# Side-chain substitutions in a nanobody against a YafQ toxin

The target is a YafQ family toxin from a type II toxin-antitoxin system of Bacteroidota. The site mixes leucines and tyrosines with lysines and glutamines, which poses a chemical problem: a binder must cover nonpolar surface while leaving polar groups either a partner or access to water. None of these binders has been made or assayed, and both their structures and their binding outcomes are predictions.

Target sequence: MYRLEYTTNFKKDLKTCKKRGLELHLLQRVIDILQETGTLPNQYRPHKLSGKFEGLWECHIKSDWLLIWQQNDTELVLIMTDTGTHADLY

Starting nanobody: EVQLVESGGGLVQPGGSLTLSCAASGFTFGPKPMAWYRQAPGKKRELVAGISILEVPGYMDSVKGRFTISRDNAKNSVYLQMNSLRAEDTAVYYCATESWPRGRRTIVWGQGTLVTVSS

Computed backbone of the complex, before any changes:
């Protein structure tokens, strides 16, 4: 099980998601799965990023709802950094 | 070190209400998920309700619709509003969270607050 940390930017993104009426329980479900094992089922399409988010991971909560995080498997830490639509993040 | 202090327990008639409070201090890595557990005499301690830092609540089936968990991150506090109380809700209620002393995950418990529902 991983230690969860949340950046200031993630907290801002979370407020935006809440204001838009996005179903935060779906985001919580993904975070719970990640915290347990550090992996996600293929339906969430987890993958490593390059470019702007070099070295971070991304998955799809829904078709246009993304979660971006940093993962350290040595220290067992997950840092939630960004969430929102493609337009919000890119 | 994380410390938890519960309050608000007491004696109430069936159908009554109580609000439990838990004040937390000593978080090293910011706010953590918080939960209420309960333990009746002769029974195992069971999860009643939890709430994430996303403010997403979760409940055991027997309390859904009757209990509401909430949190105030500014006060590092979590609350359990218990309505429509029943005799089977009689238990010692514990606030719980996680702590990571020396990088190891530990569940931190409060001392508990007694709730007695008596007809």
């Amino acid at each position: 099980m991983y230690r969860l940390e949340y950046t200031t930017n993630f907290k801002k993104d979370l407020k935006t998601c809440k204001k838009r009426g996005l179903e935060l329980h779906l985001l919580q479900r993904v975070i719970d799965i990640l915290q347990e094992t550090g992996t996600l089922p293929n339906q969430y399409r987890p993958h490593k990023l390059s470019g702007k988010f070099e070295g971070l991971w991304e998955c799809h909560i829904k078709s246009d709802w993304l979660l971006i995080w940093q993962q350290n498997d040595t220290e067992l830490v997950l840092i939630m950094t960004d969430t929102g639509t493609h337009a919000d993040l890119y | 070190e994380v410390q938890l202090v519960e309050s608000g327990g007491g004696l109430v008639q069936p159908g009554g209400s109580l609000t439990l409070s838990c004040a937390a201090s000593g978080f090293t890595f910011g706010p953590k998920p918080m939960a209420w557990y309960r333990q009746a005499p002769g029974k195992k301690r069971e999860l009643v309700a939890g709430i994430s830092i996303l403010e997403v609540p979760g409940y055991m089936d027997s309390v859904k619709g009757r209990f509401t968990i909430s949190r105030d991150n500014a006060k590092n506090s979590v609350y359990l509003q218990m309505n429509s109380l029943r005799a089977e809700d009689t238990a010692v209620y514990y606030c719980a969270t996680e702590s990571w002393p020396r990088g190891r995950r530990t569940i931190v418990w409060g001392q508990g607050t007694l709730v007695t529902v008596s007809s």

Numbering is sequential along each chain and follows no antibody scheme. Each trial modifies the template, meaning the best design so far. Residues belong to the nanobody unless identified as the target's.

## 1. Ser52Asn + Trp100Tyr

Ser52Asn + Trp100Tyr is predicted to be strongly deleterious. In the template, Ser52 of CDR2 hydrogen-bonds to target Gln28, and Trp100 of CDR3 rests against target Tyr2 and Arg3. The variant cannot be placed reliably on the target, and either the longer amide or the smaller ring could be responsible.

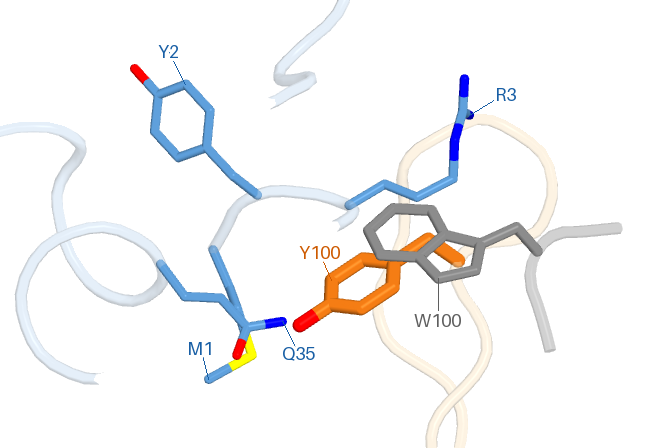
Trp100Tyr overlaid on the template's pose near target Met1, Tyr2, Arg3 and Gln35, with the old side chain gray, the new one orange and target residues blue. Dashes in these pictures mark polar contacts in a single prediction; the text follows the consensus of the predictions, so the two can differ.

## 2. Phe29Lys

The predicted effect of Phe29Lys is severely deleterious. This CDR1 ring lies against target Arg3, whereas the lysine variant has no dependable binding geometry. Replacing an aromatic face with a positive charge beside arginine plausibly turns attraction into repulsion.

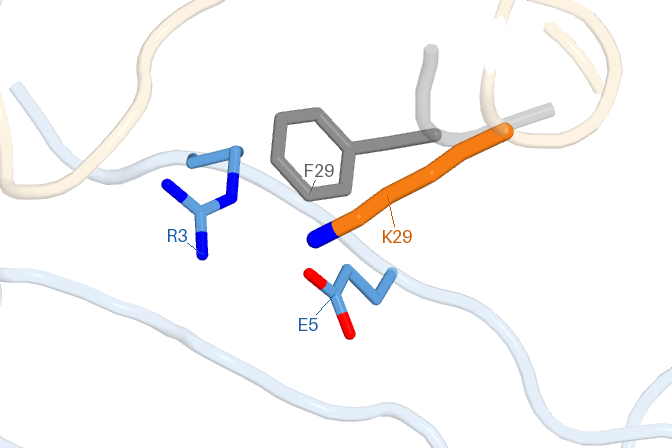
Phe29Lys overlaid on the template's pose, with target Arg3 and Glu5.

## 3. Glu98Asp

Glu98Asp, in CDR3, is predicted to be highly deleterious. Glu98 only grazes target Gln35, yet shortening it by one methylene leaves the complex uncertain. So slight a contact does not explain the loss.

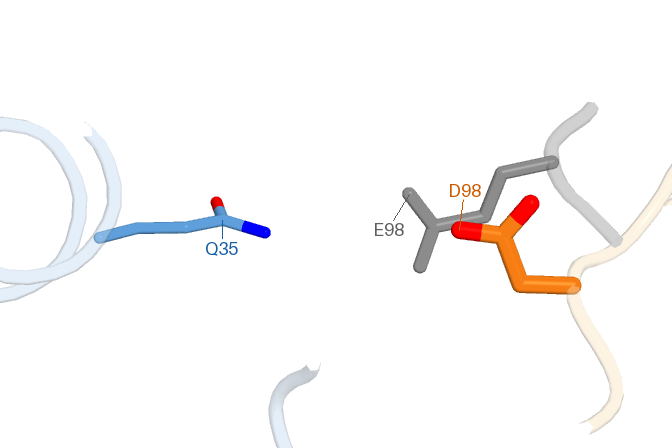
Glu98Asp beside target Gln35.

## 4. Arg105Leu

For Arg105Leu, the prediction is deleterious. Arg105 in CDR3 leans on target Met1. Leucine might seem a natural neighbor for methionine, but no reliable complex emerges, suggesting that arginine's reach or charge matters.

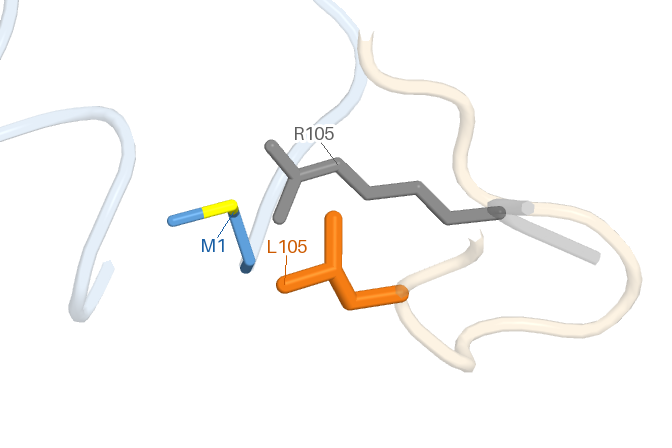
Arg105Leu overlaid on the template's pose, with target Met1.

## 5. Ile53Leu

Ile53Leu is expected to be strongly deleterious. Ile53 in CDR2 sits against target Tyr6, while the leucine variant's placement is unresolved. The two side chains are equally large and both nonpolar, so shape is the likely cause.

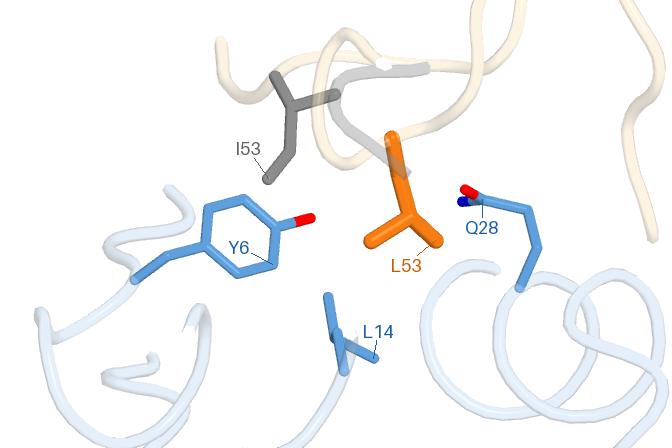
Ile53Leu with target Tyr6, Leu14 and Gln28.

## 6. Glu98His

Glu98His is predicted to have a severely deleterious effect. Glutamate's marginal contact with target Gln35 again gives way to an uncertain complex. Since aspartate also fares badly, charge alone seems insufficient, and Glu98 may help hold CDR3 in shape.

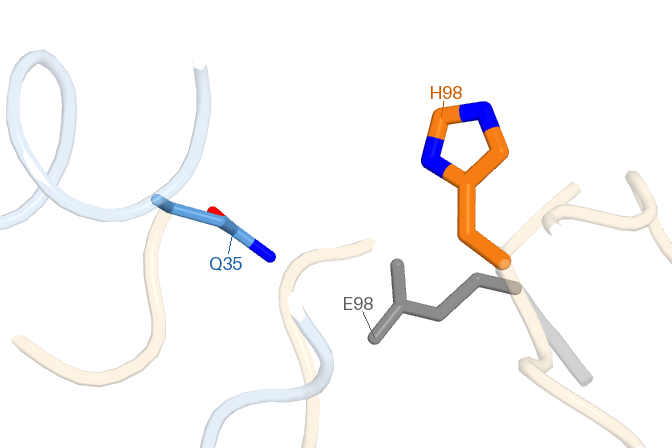
Glu98His beside target Gln35.

## 7. Trp100Ser

Trp100Ser is predicted to be highly deleterious. The broad indole ring covers target Tyr2 and Arg3, and without it no convincing arrangement is found. Serine probably offers too little surface to replace that packing.

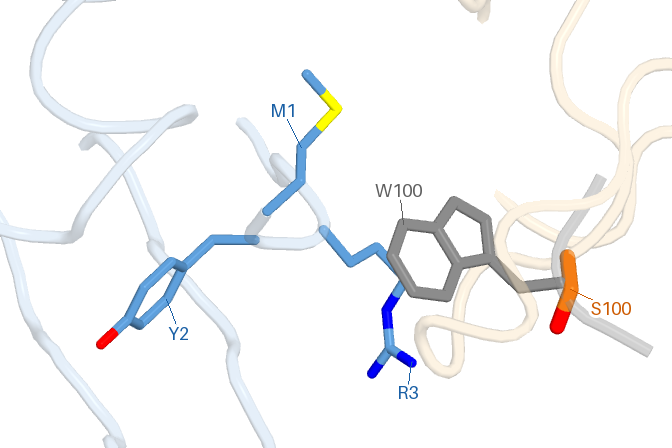
Trp100Ser overlaid on the template's pose, with target Met1, Tyr2 and Arg3.

## 8. Leu54Thr

The computed effect of Leu54Thr is strongly deleterious. Leu54 in CDR2 nestles among target Leu14, Leu27, Gln28 and Ile31, a largely hydrophobic patch. The variant has no trustworthy pose, perhaps because threonine is shorter and brings a hydroxyl into nonpolar surroundings.

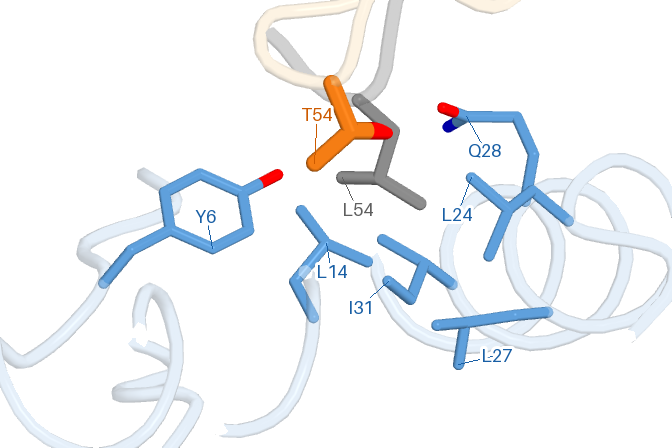
Leu54Thr overlaid on the template's pose, with target Leu14, Leu27, Gln28 and Ile31.

## 9. Gly58Lys

Gly58Lys is predicted to be beneficial, and this variant replaces the starting design as the template. Neither residue at this CDR2 position touches the target consistently, so contacts do not account for the gain. Replacing a flexible glycine may steady the loop.

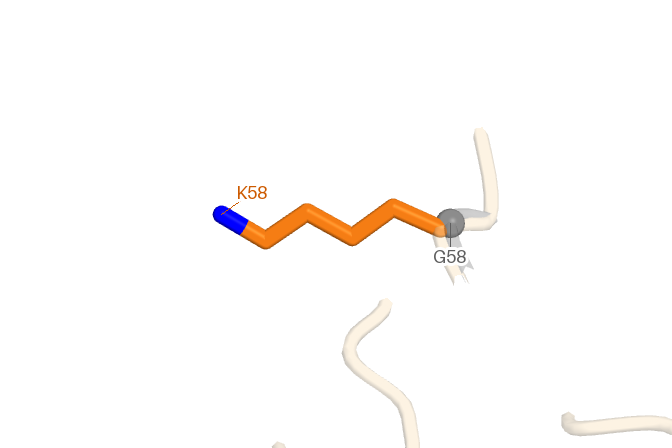
Gly58Lys, with no target residue close enough to draw.

## 10. Leu54Phe + Arg105Tyr

Together, Leu54Phe + Arg105Tyr are predicted to be severely deleterious. Leu54 occupies the hydrophobic patch and Arg105 meets target Met1, but the new rings cannot be located with confidence. Phenylalanine may crowd the patch, although its effect cannot be separated from tyrosine's.

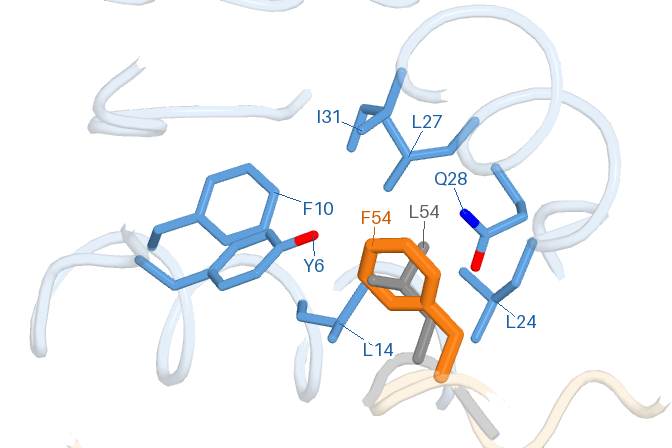
Leu54Phe among target Phe10, Leu14, Leu27, Gln28 and Ile31.

## 11. Ile53Val

Ile53Val has a beneficial predicted effect and joins Lys58 in the template. Valine keeps the contact with target Tyr6 using one carbon fewer. It may fit more comfortably, though the unchanged partner leaves the reason open.

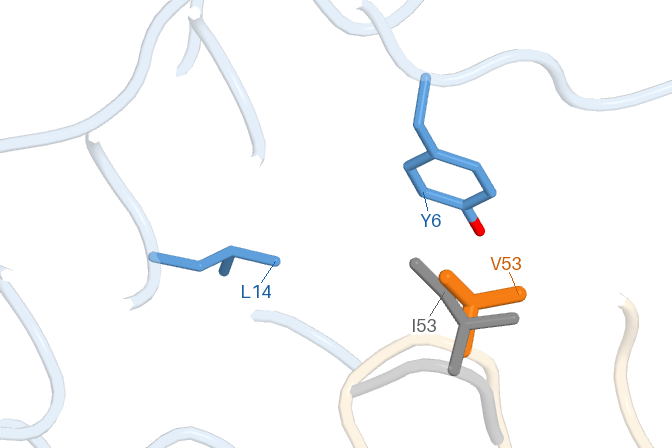
Ile53Val with target Tyr6 and Leu14.

## 12. Trp100Asn

Trp100Asn is expected to be strongly deleterious. In this template, tryptophan spans target Met1, Tyr2 and Arg3. Asparagine instead hydrogen-bonds to the backbone of target Tyr2, while the nanobody's Arg102 gains a salt bridge to target Glu75. These polar contacts must compete with water and apparently cannot repay the lost packing.

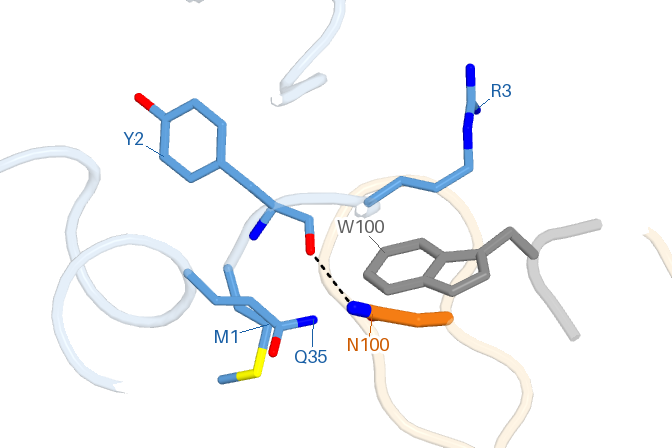
Trp100Asn with target Met1, Tyr2, Arg3 and Gln35.

## 13. Leu54Asn

For Leu54Asn, the prediction is highly deleterious. Leu54 now touches target Tyr6 as well as Leu14, Leu27, Gln28 and Ile31, whereas the variant has no well-defined placement. As with threonine, burying a polar group here is probably costly.

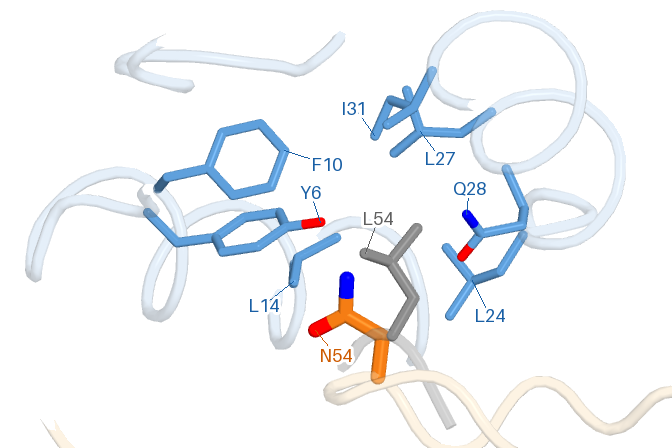
Leu54Asn overlaid on the template's pose, with target Tyr6, Leu14, Leu27, Gln28 and Ile31.

## 14. Val53Tyr

Val53Tyr is predicted to be neutral, so the template keeps valine. Tyrosine retains the contact with target Tyr6 and also reaches target Lys11, for no net gain. That so large a ring is tolerated argues against a simple size limit behind leucine's result in trial 5.

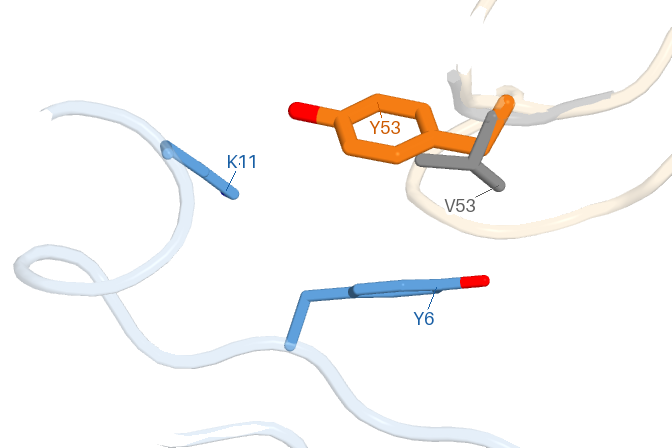
Val53Tyr with target Tyr6 and Lys11.

## 15. Gly30Asp

The modelled effect of Gly30Asp is beneficial, and the substitution is carried forward. Neither glycine nor aspartate at this CDR1 position makes a persistent target contact. Longer-range attraction to the site's basic residues, or a less flexible loop, could be the reason.

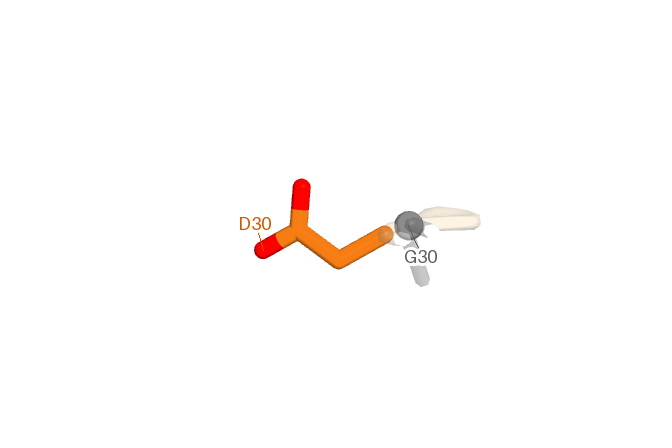
Gly30Asp, with no target residue near enough to show.

## 16. Pro31Ser + Leu54Ile

Pro31Ser + Leu54Ile is predicted to be beneficial, and both substitutions enter the template. Where Pro31 in CDR1 only brushes target Lys11, serine hydrogen-bonds to it, and neighboring Asp30 gains a salt bridge to the same lysine. Ile54 keeps target Leu14, Leu27 and Gln28 as partners, trading target Tyr6 and Ile31 for target Leu24. The gain could come from the polar contacts, the repacking or both.

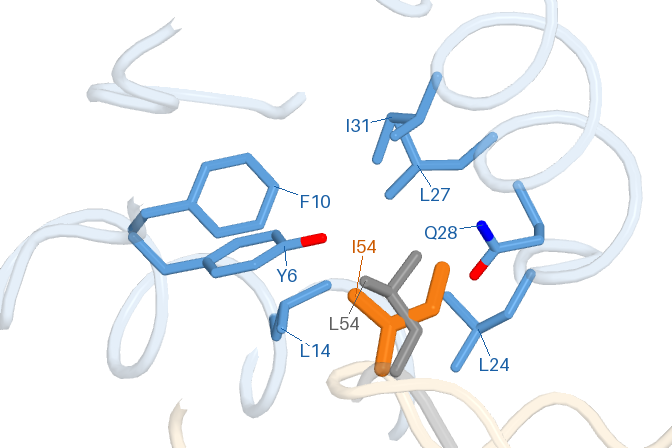
Leu54Ile among target Tyr6, Phe10, Leu14, Leu24, Leu27, Gln28 and Ile31.

## The resulting design

The best design comes from trial 16 and carries Gly30Asp + Pro31Ser + Ile53Val + Leu54Ile + Gly58Lys. It is predicted to be far better than the starting nanobody, and its interface is modelled with confidence.

Final nanobody: EVQLVESGGGLVQPGGSLTLSCAASGFTFDSKPMAWYRQAPGKKRELVAGISVIEVPKYMDSVKGRFTISRDNAKNSVYLQMNSLRAEDTAVYYCATESWPRGRRTIVWGQGTLVTVSS

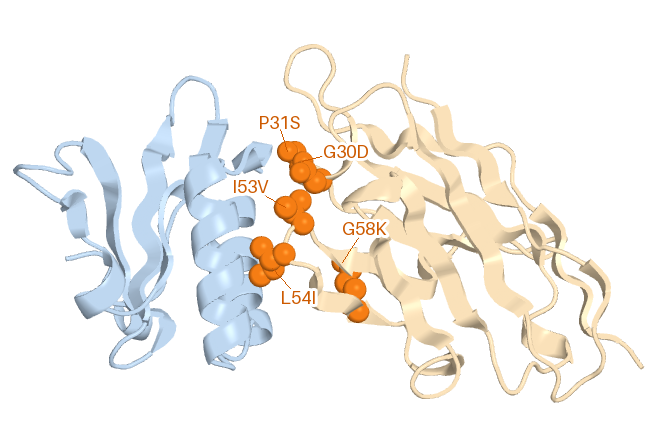
The whole final complex, with the target pale blue, the nanobody pale orange and side chains that differ from the start as orange spheres.

## What this target wants from a binder

The predictions favor a nonpolar center in CDR2. Position 54 suits leucine or isoleucine against target Leu14 and Leu27, while Val56 covers target Leu24, His25 and Gln28. At position 53, valine or tyrosine serves best against target Tyr6. CDR3 supplies another anchor, the broad ring of Trp100 across the target's first three residues.

Around this packing, the favored design gives polar groups a partner. Asp30 and Ser31 engage target Lys11, Ser52 hydrogen-bonds to target Gln28, and Glu55 forms a salt bridge with target Lys18. Glu55 and Val56 are never varied, so their roles rest on modelled contacts alone.

The predictions argue against polar residues at 54, small polar replacements for Trp100, leucine at 53 or 105, and lysine at 29. They also favor keeping Glu98 and Lys58, a reminder that a side chain can matter while making little or no contact with the target.